# Editing a nanobody against spermidine synthase

The target is spermidine synthase from Streptococcus.

Target sequence: MTSYEKVAAVVGWVREKKITGYRISKETNAREMSVIALAQGRAKIDNISFATALGLIDFYDKNHKKFEN

Starting nanobody, numbered sequentially along the chain: QVQLVESGGALVQPGGSLRLSCAASGFTFSENIMRWYRQAPGKEREWVAAIDPVESFTTYEDSVKGRFTISRDDARNTVYLQMNSLKPEDTAVYYCAARNPWDYGENPGGYLYDHWGQGTQVTVSS

Structure prediction before any mutation:
Amino acid sequence: MTSYEKVAAVVGWVREKKITGYRISKETNAREMSVIALAQGRAKIDNISFATALGLIDFYDKNHKKFEN
Amino acid sequence: QVQLVESGGALVQPGGSLRLSCAASGFTFSENIMRWYRQAPGKEREWVAAIDPVESFTTYEDSVKGRFTISRDDARNTVYLQMNSLKPEDTAVYYCAARNPWDYGENPGGYLYDHWGQGTQVTVSS
Repeated sequence: MTSYEKVAAVVGWVREKKITGYRISKETNAREMSVIALAQGRAKIDNISFATALGLIDFYDKNHKKFEN
Repeated sequence: QVQLVESGGALVQPGGSLRLSCAASGFTFSENIMRWYRQAPGKEREWVAAIDPVESFTTYEDSVKGRFTISRDDARNTVYLQMNSLKPEDTAVYYCAARNPWDYGENPGGYLYDHWGQGTQVTVSS
């Protein structure tokens, strides 16, 4: 999977209420409000900081088995 | 309308235990983060603990880790704070709060609630 697709997957889990942006913000460097804004479509993945993207990719790599369908 | 009612505060000796309760109504309790705050005389209100609606993920302020336990009962719309090994510095009015973790900002269907009731007084004194 591409880096973009990994970030999109994590954002999708929040959109589907499978995990909160709050929990992501406690396990990564991503800010809760930024994650919620992405899930709501108020922010674009293309515009997030490199640091935030790396944090969400790392979260995907560590957690994706819990969300595989 | 959102209502949060804290109870269980008392005067206790150092080393004692208390269990606080917060009964909630007027919102979908099971979809919200529930939090405890406290405010000591002459100090700013500070965050103590939070419990997430998904898998009951919990977080704590460093000074209460290992002594306080937050829990929730979604069937009773109630959040709890079990407080053990109480210290004089834990003396405060304790407030619960609810927050919608799915929607933030201008969305009319989303809510952010930082509602505090009148609180419940915890006094730890010899």

All structures and binding effects here are computed predictions, not measurements.

## Mutant 1: phenylalanine 57 to isoleucine, threonine 59 to leucine

These CDR2 edits are predicted to yield a looser binder than the start, which remains the running best. Phe57 originally lies against the target's Tyr22, Arg23 and Lys26, while Thr59 hydrogen-bonds to that tyrosine. The mutant cannot be placed reliably, but losing both a flat ring and a hydroxyl plausibly spoils the fit along this helix.

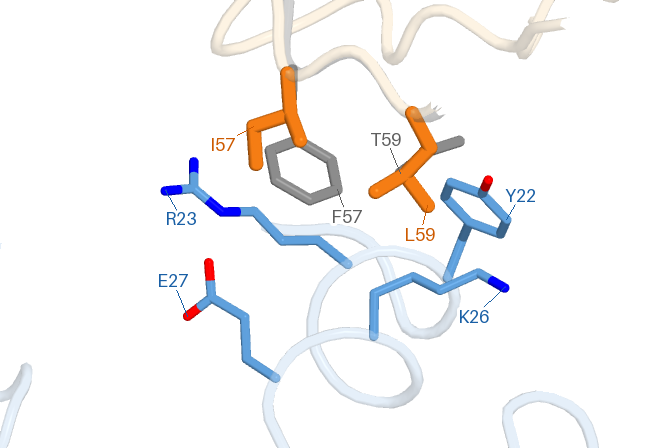
Phenylalanine 57 to isoleucine and threonine 59 to leucine are overlaid on the earlier pose near target Tyr22, Arg23 and Lys26, with old side chains gray, new ones orange and target residues blue. These views use one predicted model apiece and draw its polar contacts as dashes; the discussion ignores those that don't recur across predictions.

## Mutant 2: proline 53 to asparagine, asparagine 100 to arginine

Once these edits are introduced, the modelled interaction weakens sharply, and neither is kept. Pro53 in CDR2 rests on target Thr20, whereas Asn100 in CDR3 has no stable partner. No dependable pose emerges; the cost could lie in losing proline's rigidity or in accommodating arginine.

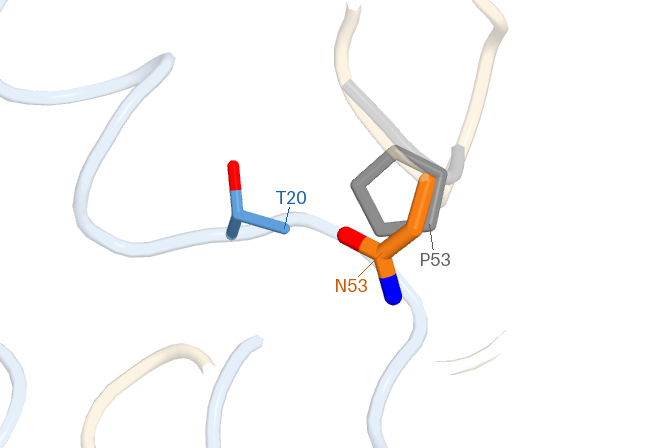
Proline 53 to asparagine is overlaid on the earlier pose beside target Thr20.

## Mutant 3: tryptophan 102 to leucine, aspartate 103 to histidine, tyrosine 104 to leucine

Taken together, these CDR3 edits appear to disfavor predicted binding strongly and are dropped. In the running best, Trp102 covers target Val14, Lys17, Ile19 and Thr20, Asp103 hydrogen-bonds to target Gln40, and Tyr104 meets target Met33 and Ile36. The new contacts are uncertain, but leucines probably cannot cover the surface that the rings do.

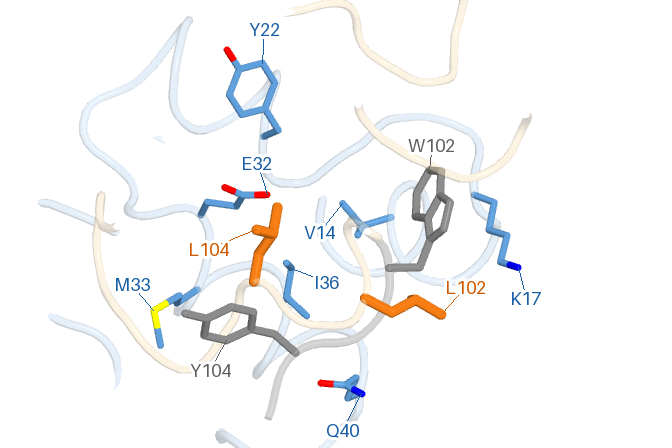
Tryptophan 102 to leucine and tyrosine 104 to leucine are overlaid near target Val14, Lys17, Met33 and Ile36.

## Mutant 4: aspartate 52 to histidine, proline 53 to leucine

Predicted binding is far down against the running best, which stands. Both original CDR2 residues touch target Thr20, Asp52 through a hydrogen bond. Larger side chains may crowd this spot, although there is no trustworthy pose to confirm it.

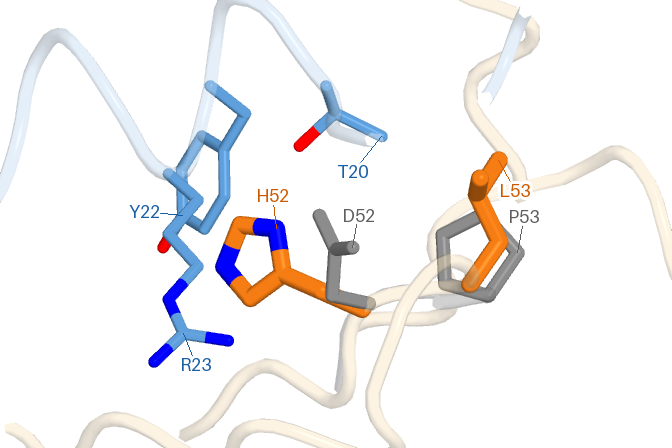
Aspartate 52 to histidine and proline 53 to leucine are overlaid near target Thr20, Tyr22 and Arg23.

## Mutant 5: valine 54 to threonine, phenylalanine 57 to arginine, tyrosine 104 to glutamine

Modelled with the target, this mutant is seemingly a much weaker binder and is set aside. Val54 ordinarily touches target Ile19, while Phe57 and Tyr104 lie against target helices. All three become more polar, and Arg57 might be repelled by target Arg23 and Lys26, though its placement is unresolved.

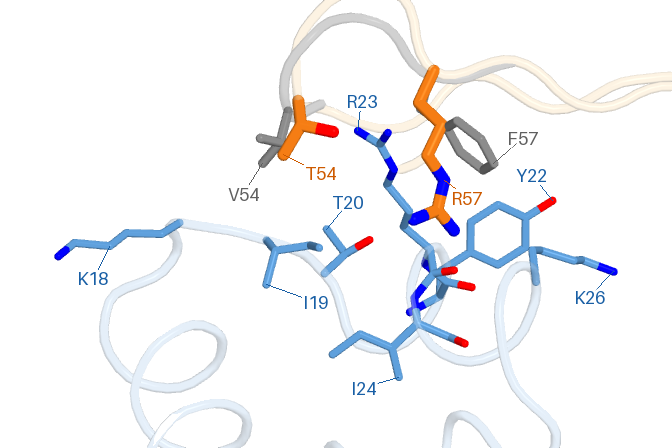
Phenylalanine 57 to arginine and valine 54 to threonine are overlaid near target Ile19, Tyr22, Arg23 and Lys26.

## Mutant 6: asparagine 32 to tyrosine, isoleucine 33 to leucine, tyrosine 104 to phenylalanine, glutamate 106 to glycine

In this model, the edits leave the nanobody far better at binding, and it becomes the running best. In CDR1, position 32 still lacks a stable contact, and Leu33 inherits isoleucine's contact with target Tyr22, although Thr59 loses its packing there. In CDR3, Gly106 gives up a glancing contact with target Arg42.

Tyr104 touches target Met33 and Ile36 and makes a backbone hydrogen bond to Arg42; Phe104 instead sits against target Ile36, Ala37 and Arg42. This largely nonpolar patch may prefer a ring without a hydroxyl, but the gain belongs to the four edits together.

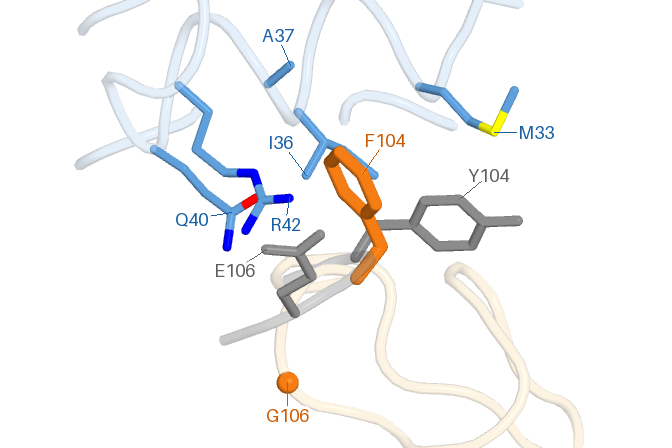
Tyrosine 104 to phenylalanine and glutamate 106 to glycine are shown near target Ile36, Ala37 and Arg42.

## Mutant 7: aspartate 52 to alanine, glutamate 55 to aspartate, tryptophan 102 to tyrosine

Applied to mutant 6, these edits yield a tighter predicted binder and are carried forward. Ala52 loses the hydrogen bond to target Thr20 and only grazes it. Asp55 keeps the salt bridge to target Arg23 but not the one to Lys66, and Tyr102 covers the same residues as tryptophan. Thr59 regains target Tyr22, while Val54 leaves target Ile19. These contacts do not explain the gain, though alanine may avoid the cost of burying a charge.

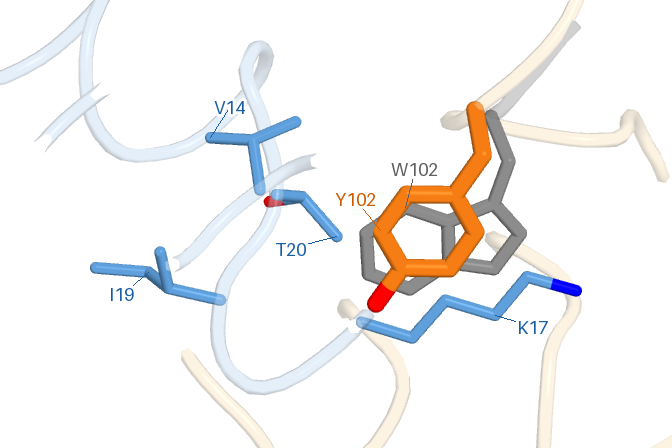
Tryptophan 102 to tyrosine is shown against target Val14, Lys17, Ile19 and Thr20.

## Mutant 8: arginine 99 to asparagine, aspartate 103 to leucine, glycine 110 to aspartate

With these CDR3 edits, predicted binding persists essentially unaltered, so mutant 7 stays. Asn99 loses the salt bridge to target Glu32, Leu103 the hydrogen bond to target Gln40, and Asp110 a faint contact with target Met33. Phe104 also leaves target Ile36. A new backbone hydrogen bond from Tyr102 to target Gln40 may compensate, or the lost polar contacts may be worth little in water.

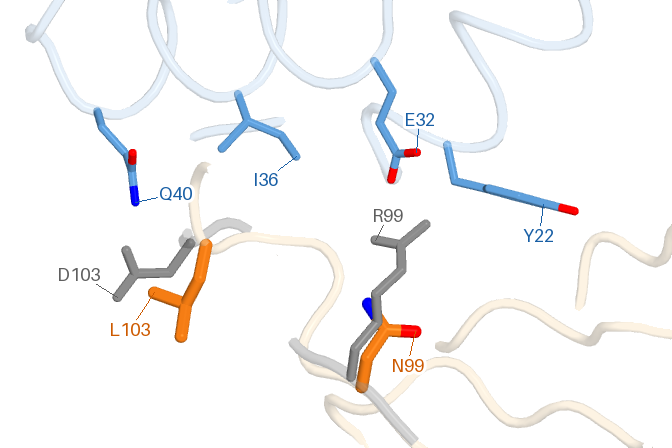
Aspartate 103 to leucine and arginine 99 to asparagine are shown near target Glu32, Ile36 and Gln40.

## Mutant 9: leucine 33 to isoleucine, alanine 52 to aspartate, tyrosine 102 to tryptophan, phenylalanine 104 to tyrosine

Together, these reversions appear to disfavor modelled binding heavily and are discarded. Positions 33 and 102 keep their partners, and Asp52 recovers its hydrogen bond to target Thr20. However, Tyr104 loses target Ala37 and Arg42, and Val54 loses target Lys18. The lost packing may matter more than the restored bond.

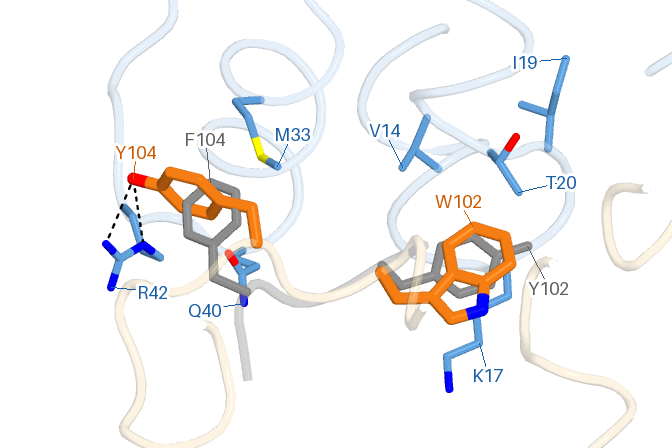
Tyrosine 102 to tryptophan and phenylalanine 104 to tyrosine are shown near target Val14, Lys17, Met33 and Arg42.

## Mutant 10: leucine 33 to isoleucine, alanine 52 to glutamate, aspartate 55 to glutamate, phenylalanine 104 to tyrosine

Computed binding falls far below the running best, which is retained. Without a reliable pose, the contacts of Ile33 and Glu55 with target Tyr22 and Arg23 are unknown. A long, charged Glu52 beside target Thr20 and the returning hydroxyl at binder position 104 are both plausible burdens.

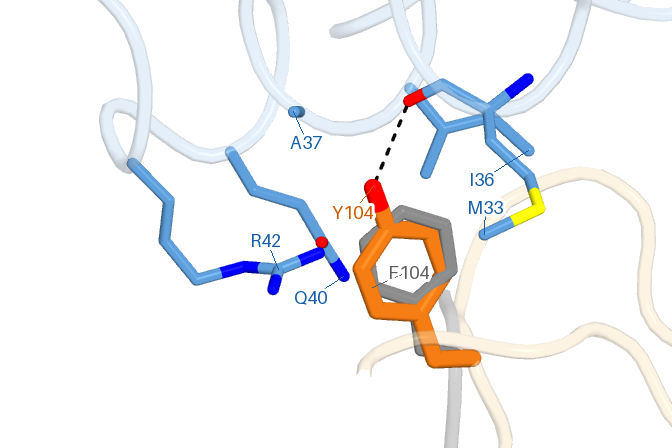
Phenylalanine 104 to tyrosine is shown near target Met33, Ile36, Ala37 and Arg42.

## Mutant 11: proline 53 to asparagine, arginine 99 to histidine, tyrosine 102 to alanine

This mutant is modelled as a much weaker binder and goes no further. The edits remove the proline on target Thr20, the arginine paired with target Glu32, and the ring covering target Val14, Lys17 and Ile19. The resulting complex is uncertain, but alanine would probably leave that patch bare.

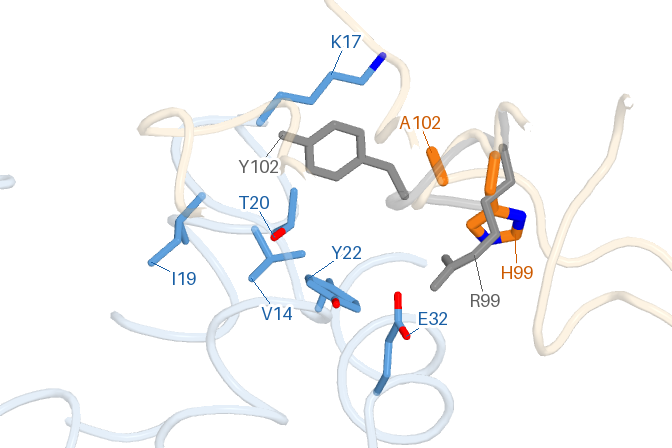
Tyrosine 102 to alanine and arginine 99 to histidine are overlaid near target Val14, Lys17, Ile19 and Glu32.

## Mutant 12: aspartate 103 to leucine, phenylalanine 104 to glutamine

In the model, this pair leaves the nanobody worse at binding and is not adopted. Leu103 only brushes target Gln40, where aspartate forms a hydrogen bond. Gln104 hydrogen-bonds to target Arg42 but abandons Met33, Ile36 and Ala37, while the binder's Tyr102 loses target Ile19. The new bond apparently cannot repay the lost hydrophobic contact.

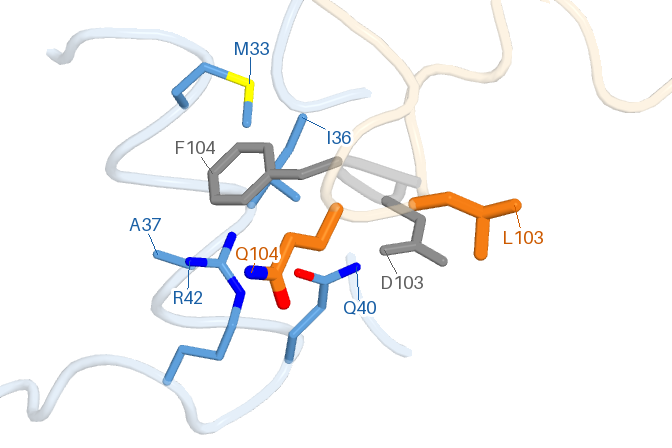
Phenylalanine 104 to glutamine and aspartate 103 to leucine are shown near target Ile36, Gln40 and Arg42.

## Mutant 13: aspartate 55 to glycine, phenylalanine 104 to tyrosine

These edits are expected to yield a far looser binder, so mutant 7 remains. Glycine cannot form the salt bridge to target Arg23, and tyrosine brings a hydroxyl toward the nonpolar patch around target Ile36. Either could contribute, and no convincing pose separates them.

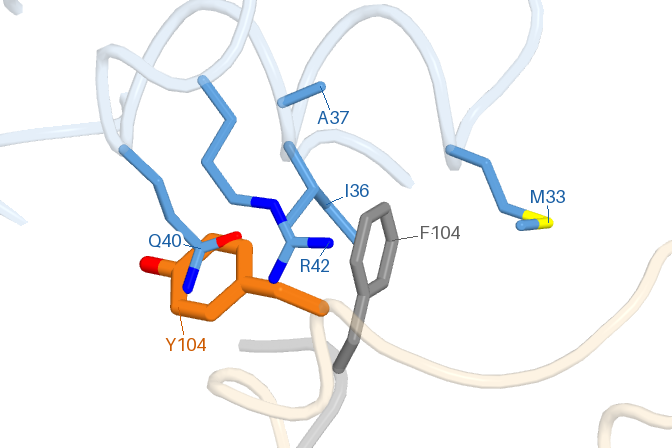
Phenylalanine 104 to tyrosine is overlaid near target Met33, Ile36, Ala37 and Arg42.

## Mutant 14: glutamate 31 to tryptophan, leucine 33 to serine, tyrosine 102 to leucine, aspartate 103 to leucine

Once these edits are made, the predicted interaction weakens greatly, and none is retained. CDR1 loses the charge paired with target Lys17 and the leucine against target Tyr22. CDR3 loses its ring over target Val14 and its side-chain partner for Gln40. With no settled pose, the cost cannot be apportioned.

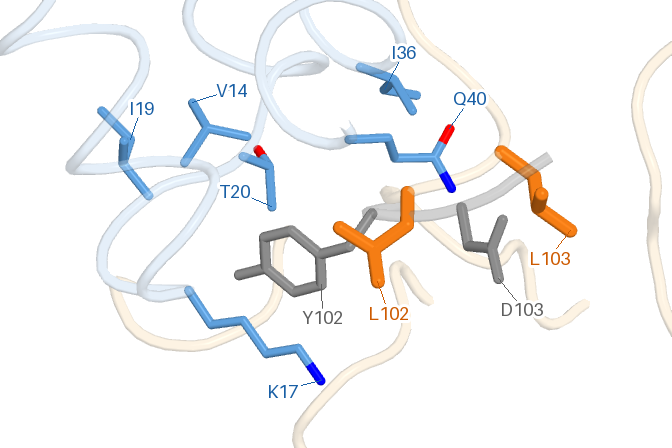
Tyrosine 102 to leucine and aspartate 103 to leucine are overlaid near target Val14, Lys17 and Gln40.

## Mutant 15: asparagine 107 to threonine, leucine 112 to tryptophan

As a pair, these CDR3 edits appear to favor predicted binding, making this mutant the running best. Trp112 keeps leucine's contacts with target Glu32 and Met33 and also reaches Ile36. Thr107 lightly touches target Arg42, where asparagine has no lasting contact, and Asp103 gains a salt bridge to that arginine. The broad indole ring plausibly extends the hydrophobic interface, although neither edit is tested alone.

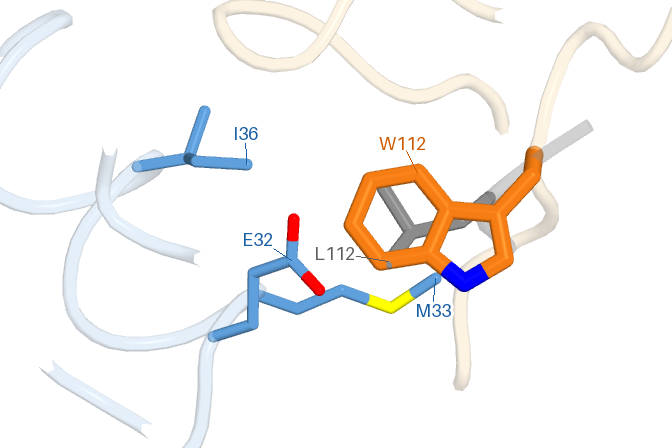
Leucine 112 to tryptophan is shown against target Glu32, Met33 and Ile36.

## Mutant 16: arginine 99 to asparagine, asparagine 100 to tyrosine, phenylalanine 104 to glycine

Predicted binding is down against mutant 15, which stays. Tyr100 gains a hydrogen bond to target Lys17, but the salt bridges from Arg99 to target Glu32 and from Asp103 to target Arg42 disappear. Gly104 merely skims the patch that phenylalanine fills. Since mutant 8 tolerates Asn99, the missing ring is a likelier cause.

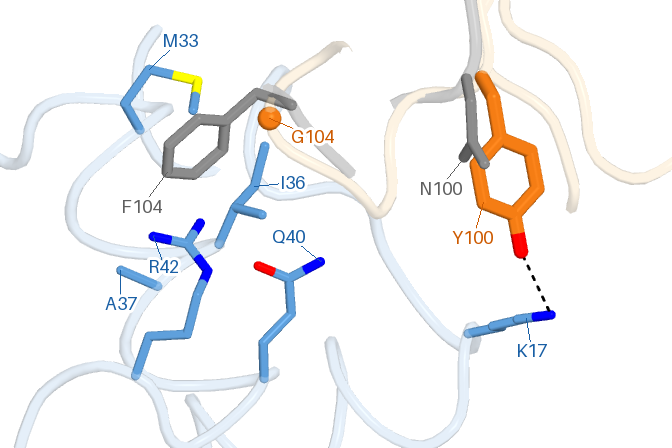
Phenylalanine 104 to glycine and asparagine 100 to tyrosine are shown near target Lys17, Met33, Ile36 and Arg42.

## Mutant 17: glutamate 31 to lysine, alanine 52 to aspartate, threonine 107 to serine, tryptophan 112 to leucine

Modelled in complex, this mutant is seemingly a far weaker binder and is dropped. Lys31 cannot pair with target Lys17, Ser107 and Leu112 make no stable contact, and Asp103 loses its salt bridge. Phe57 and Thr59 also shed some packing. Asp52 again hydrogen-bonds to target Thr20, and Val54 and Tyr102 gain contacts with target Ile19, but these apparently cannot offset the losses.

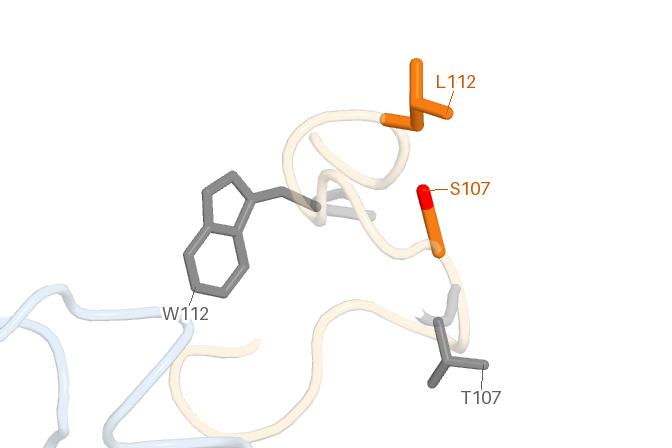
Tryptophan 112 to leucine and threonine 107 to serine are shown with the old binder laid onto the new pose and no target residue close enough to draw.

## Mutant 18: arginine 35 to leucine, tyrosine 102 to isoleucine, tyrosine 111 to tryptophan

In this model, the edits leave the nanobody much worse at binding, and the running best is unchanged. Beforehand, Arg35 has no steady target partner and Tyr111 only grazes target Met33, whereas Tyr102 covers the patch around target Val14. Branched isoleucine may replace that ring poorly, though the pose is uncertain and the other edits could reshape the loops.

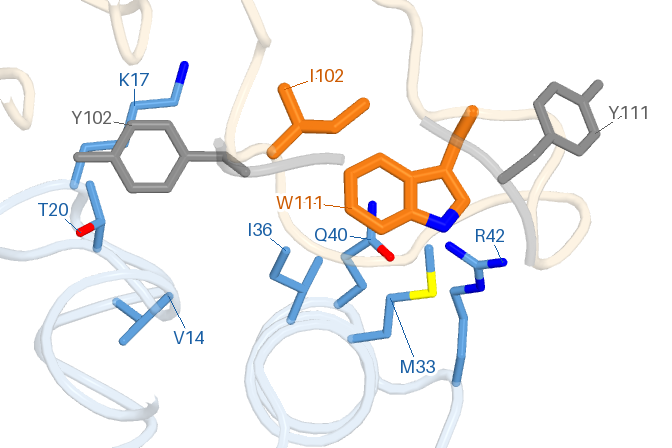
Tyrosine 102 to isoleucine and tyrosine 111 to tryptophan are overlaid near target Val14, Lys17, Thr20 and Met33.

## Mutant 19: phenylalanine 104 to tyrosine, tryptophan 112 to leucine

These reversions yield a far looser predicted binder and are not kept. The nanobody shifts on the target, with Tyr104 holding target Met33 and Ile36 but losing Ala37 and Arg42. The binder's Leu112 has no stable contact, and Asp103 loses its salt bridge to target Arg42. Phe104 and Trp112 may together seat CDR3 against this helix.

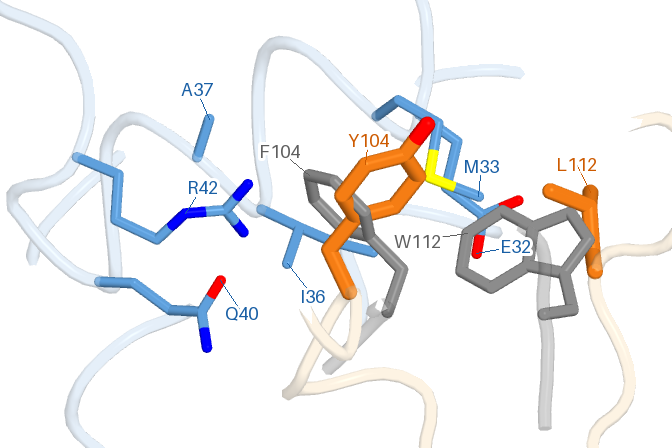
Phenylalanine 104 to tyrosine and tryptophan 112 to leucine are shown near target Glu32, Met33, Ile36 and Arg42.

## What the predictions favor

Mutant 15 is the best design overall, with predicted binding far better than the start and a confidently modelled interface. It carries the edits of mutants 6, 7 and 15.

Final sequence: QVQLVESGGALVQPGGSLRLSCAASGFTFSEYLMRWYRQAPGKEREWVAAIAPVDSFTTYEDSVKGRFTISRDDARNTVYLQMNSLKPEDTAVYYCAARNPYDFGGTPGGYWYDHWGQGTQVTVSS

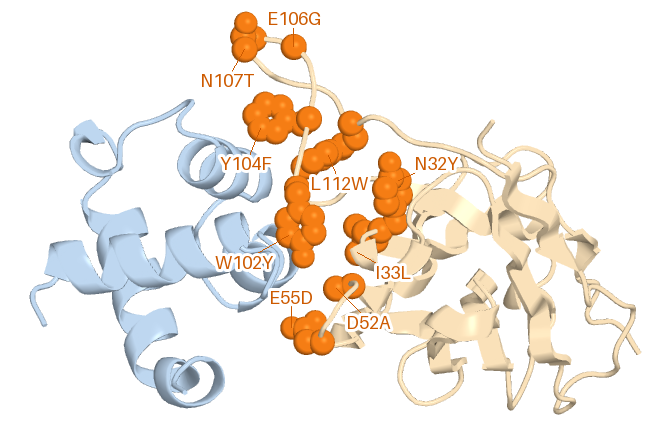
The final complex shows the target in pale blue and the binder in pale orange, with side chains that differ from the start as orange spheres.

Because every mutant combines edits, preferences at single positions are inferences. The predictions chiefly favor three aromatic residues in CDR3: Tyr102 over target Val14, Lys17, Ile19 and Thr20; Phe104 over target Met33, Ile36, Ala37 and Arg42; and Trp112 over target Glu32, Met33 and Ile36. Elsewhere, the binder's Leu33, Phe57 and Thr59 surround target Tyr22 with nonpolar surface and a hydrogen bond, while compact Ala52 and Pro53 sit beside target Thr20.

The favored design also matches charges, pairing Glu31 with target Lys17, Asp55 with target Arg23, Arg99 with target Glu32, and Asp103 with target Arg42. Arg99 and Asp103 appear replaceable in at least one combination.

The predictions disfavor combinations that remove the ring at binder position 57, 102, 104 or 112, replace Pro53, or return an acid to position 52 or a hydroxyl to position 104. On this target, they generally favor well-fitted aromatic packing over an extra hydrogen bond gained at its expense.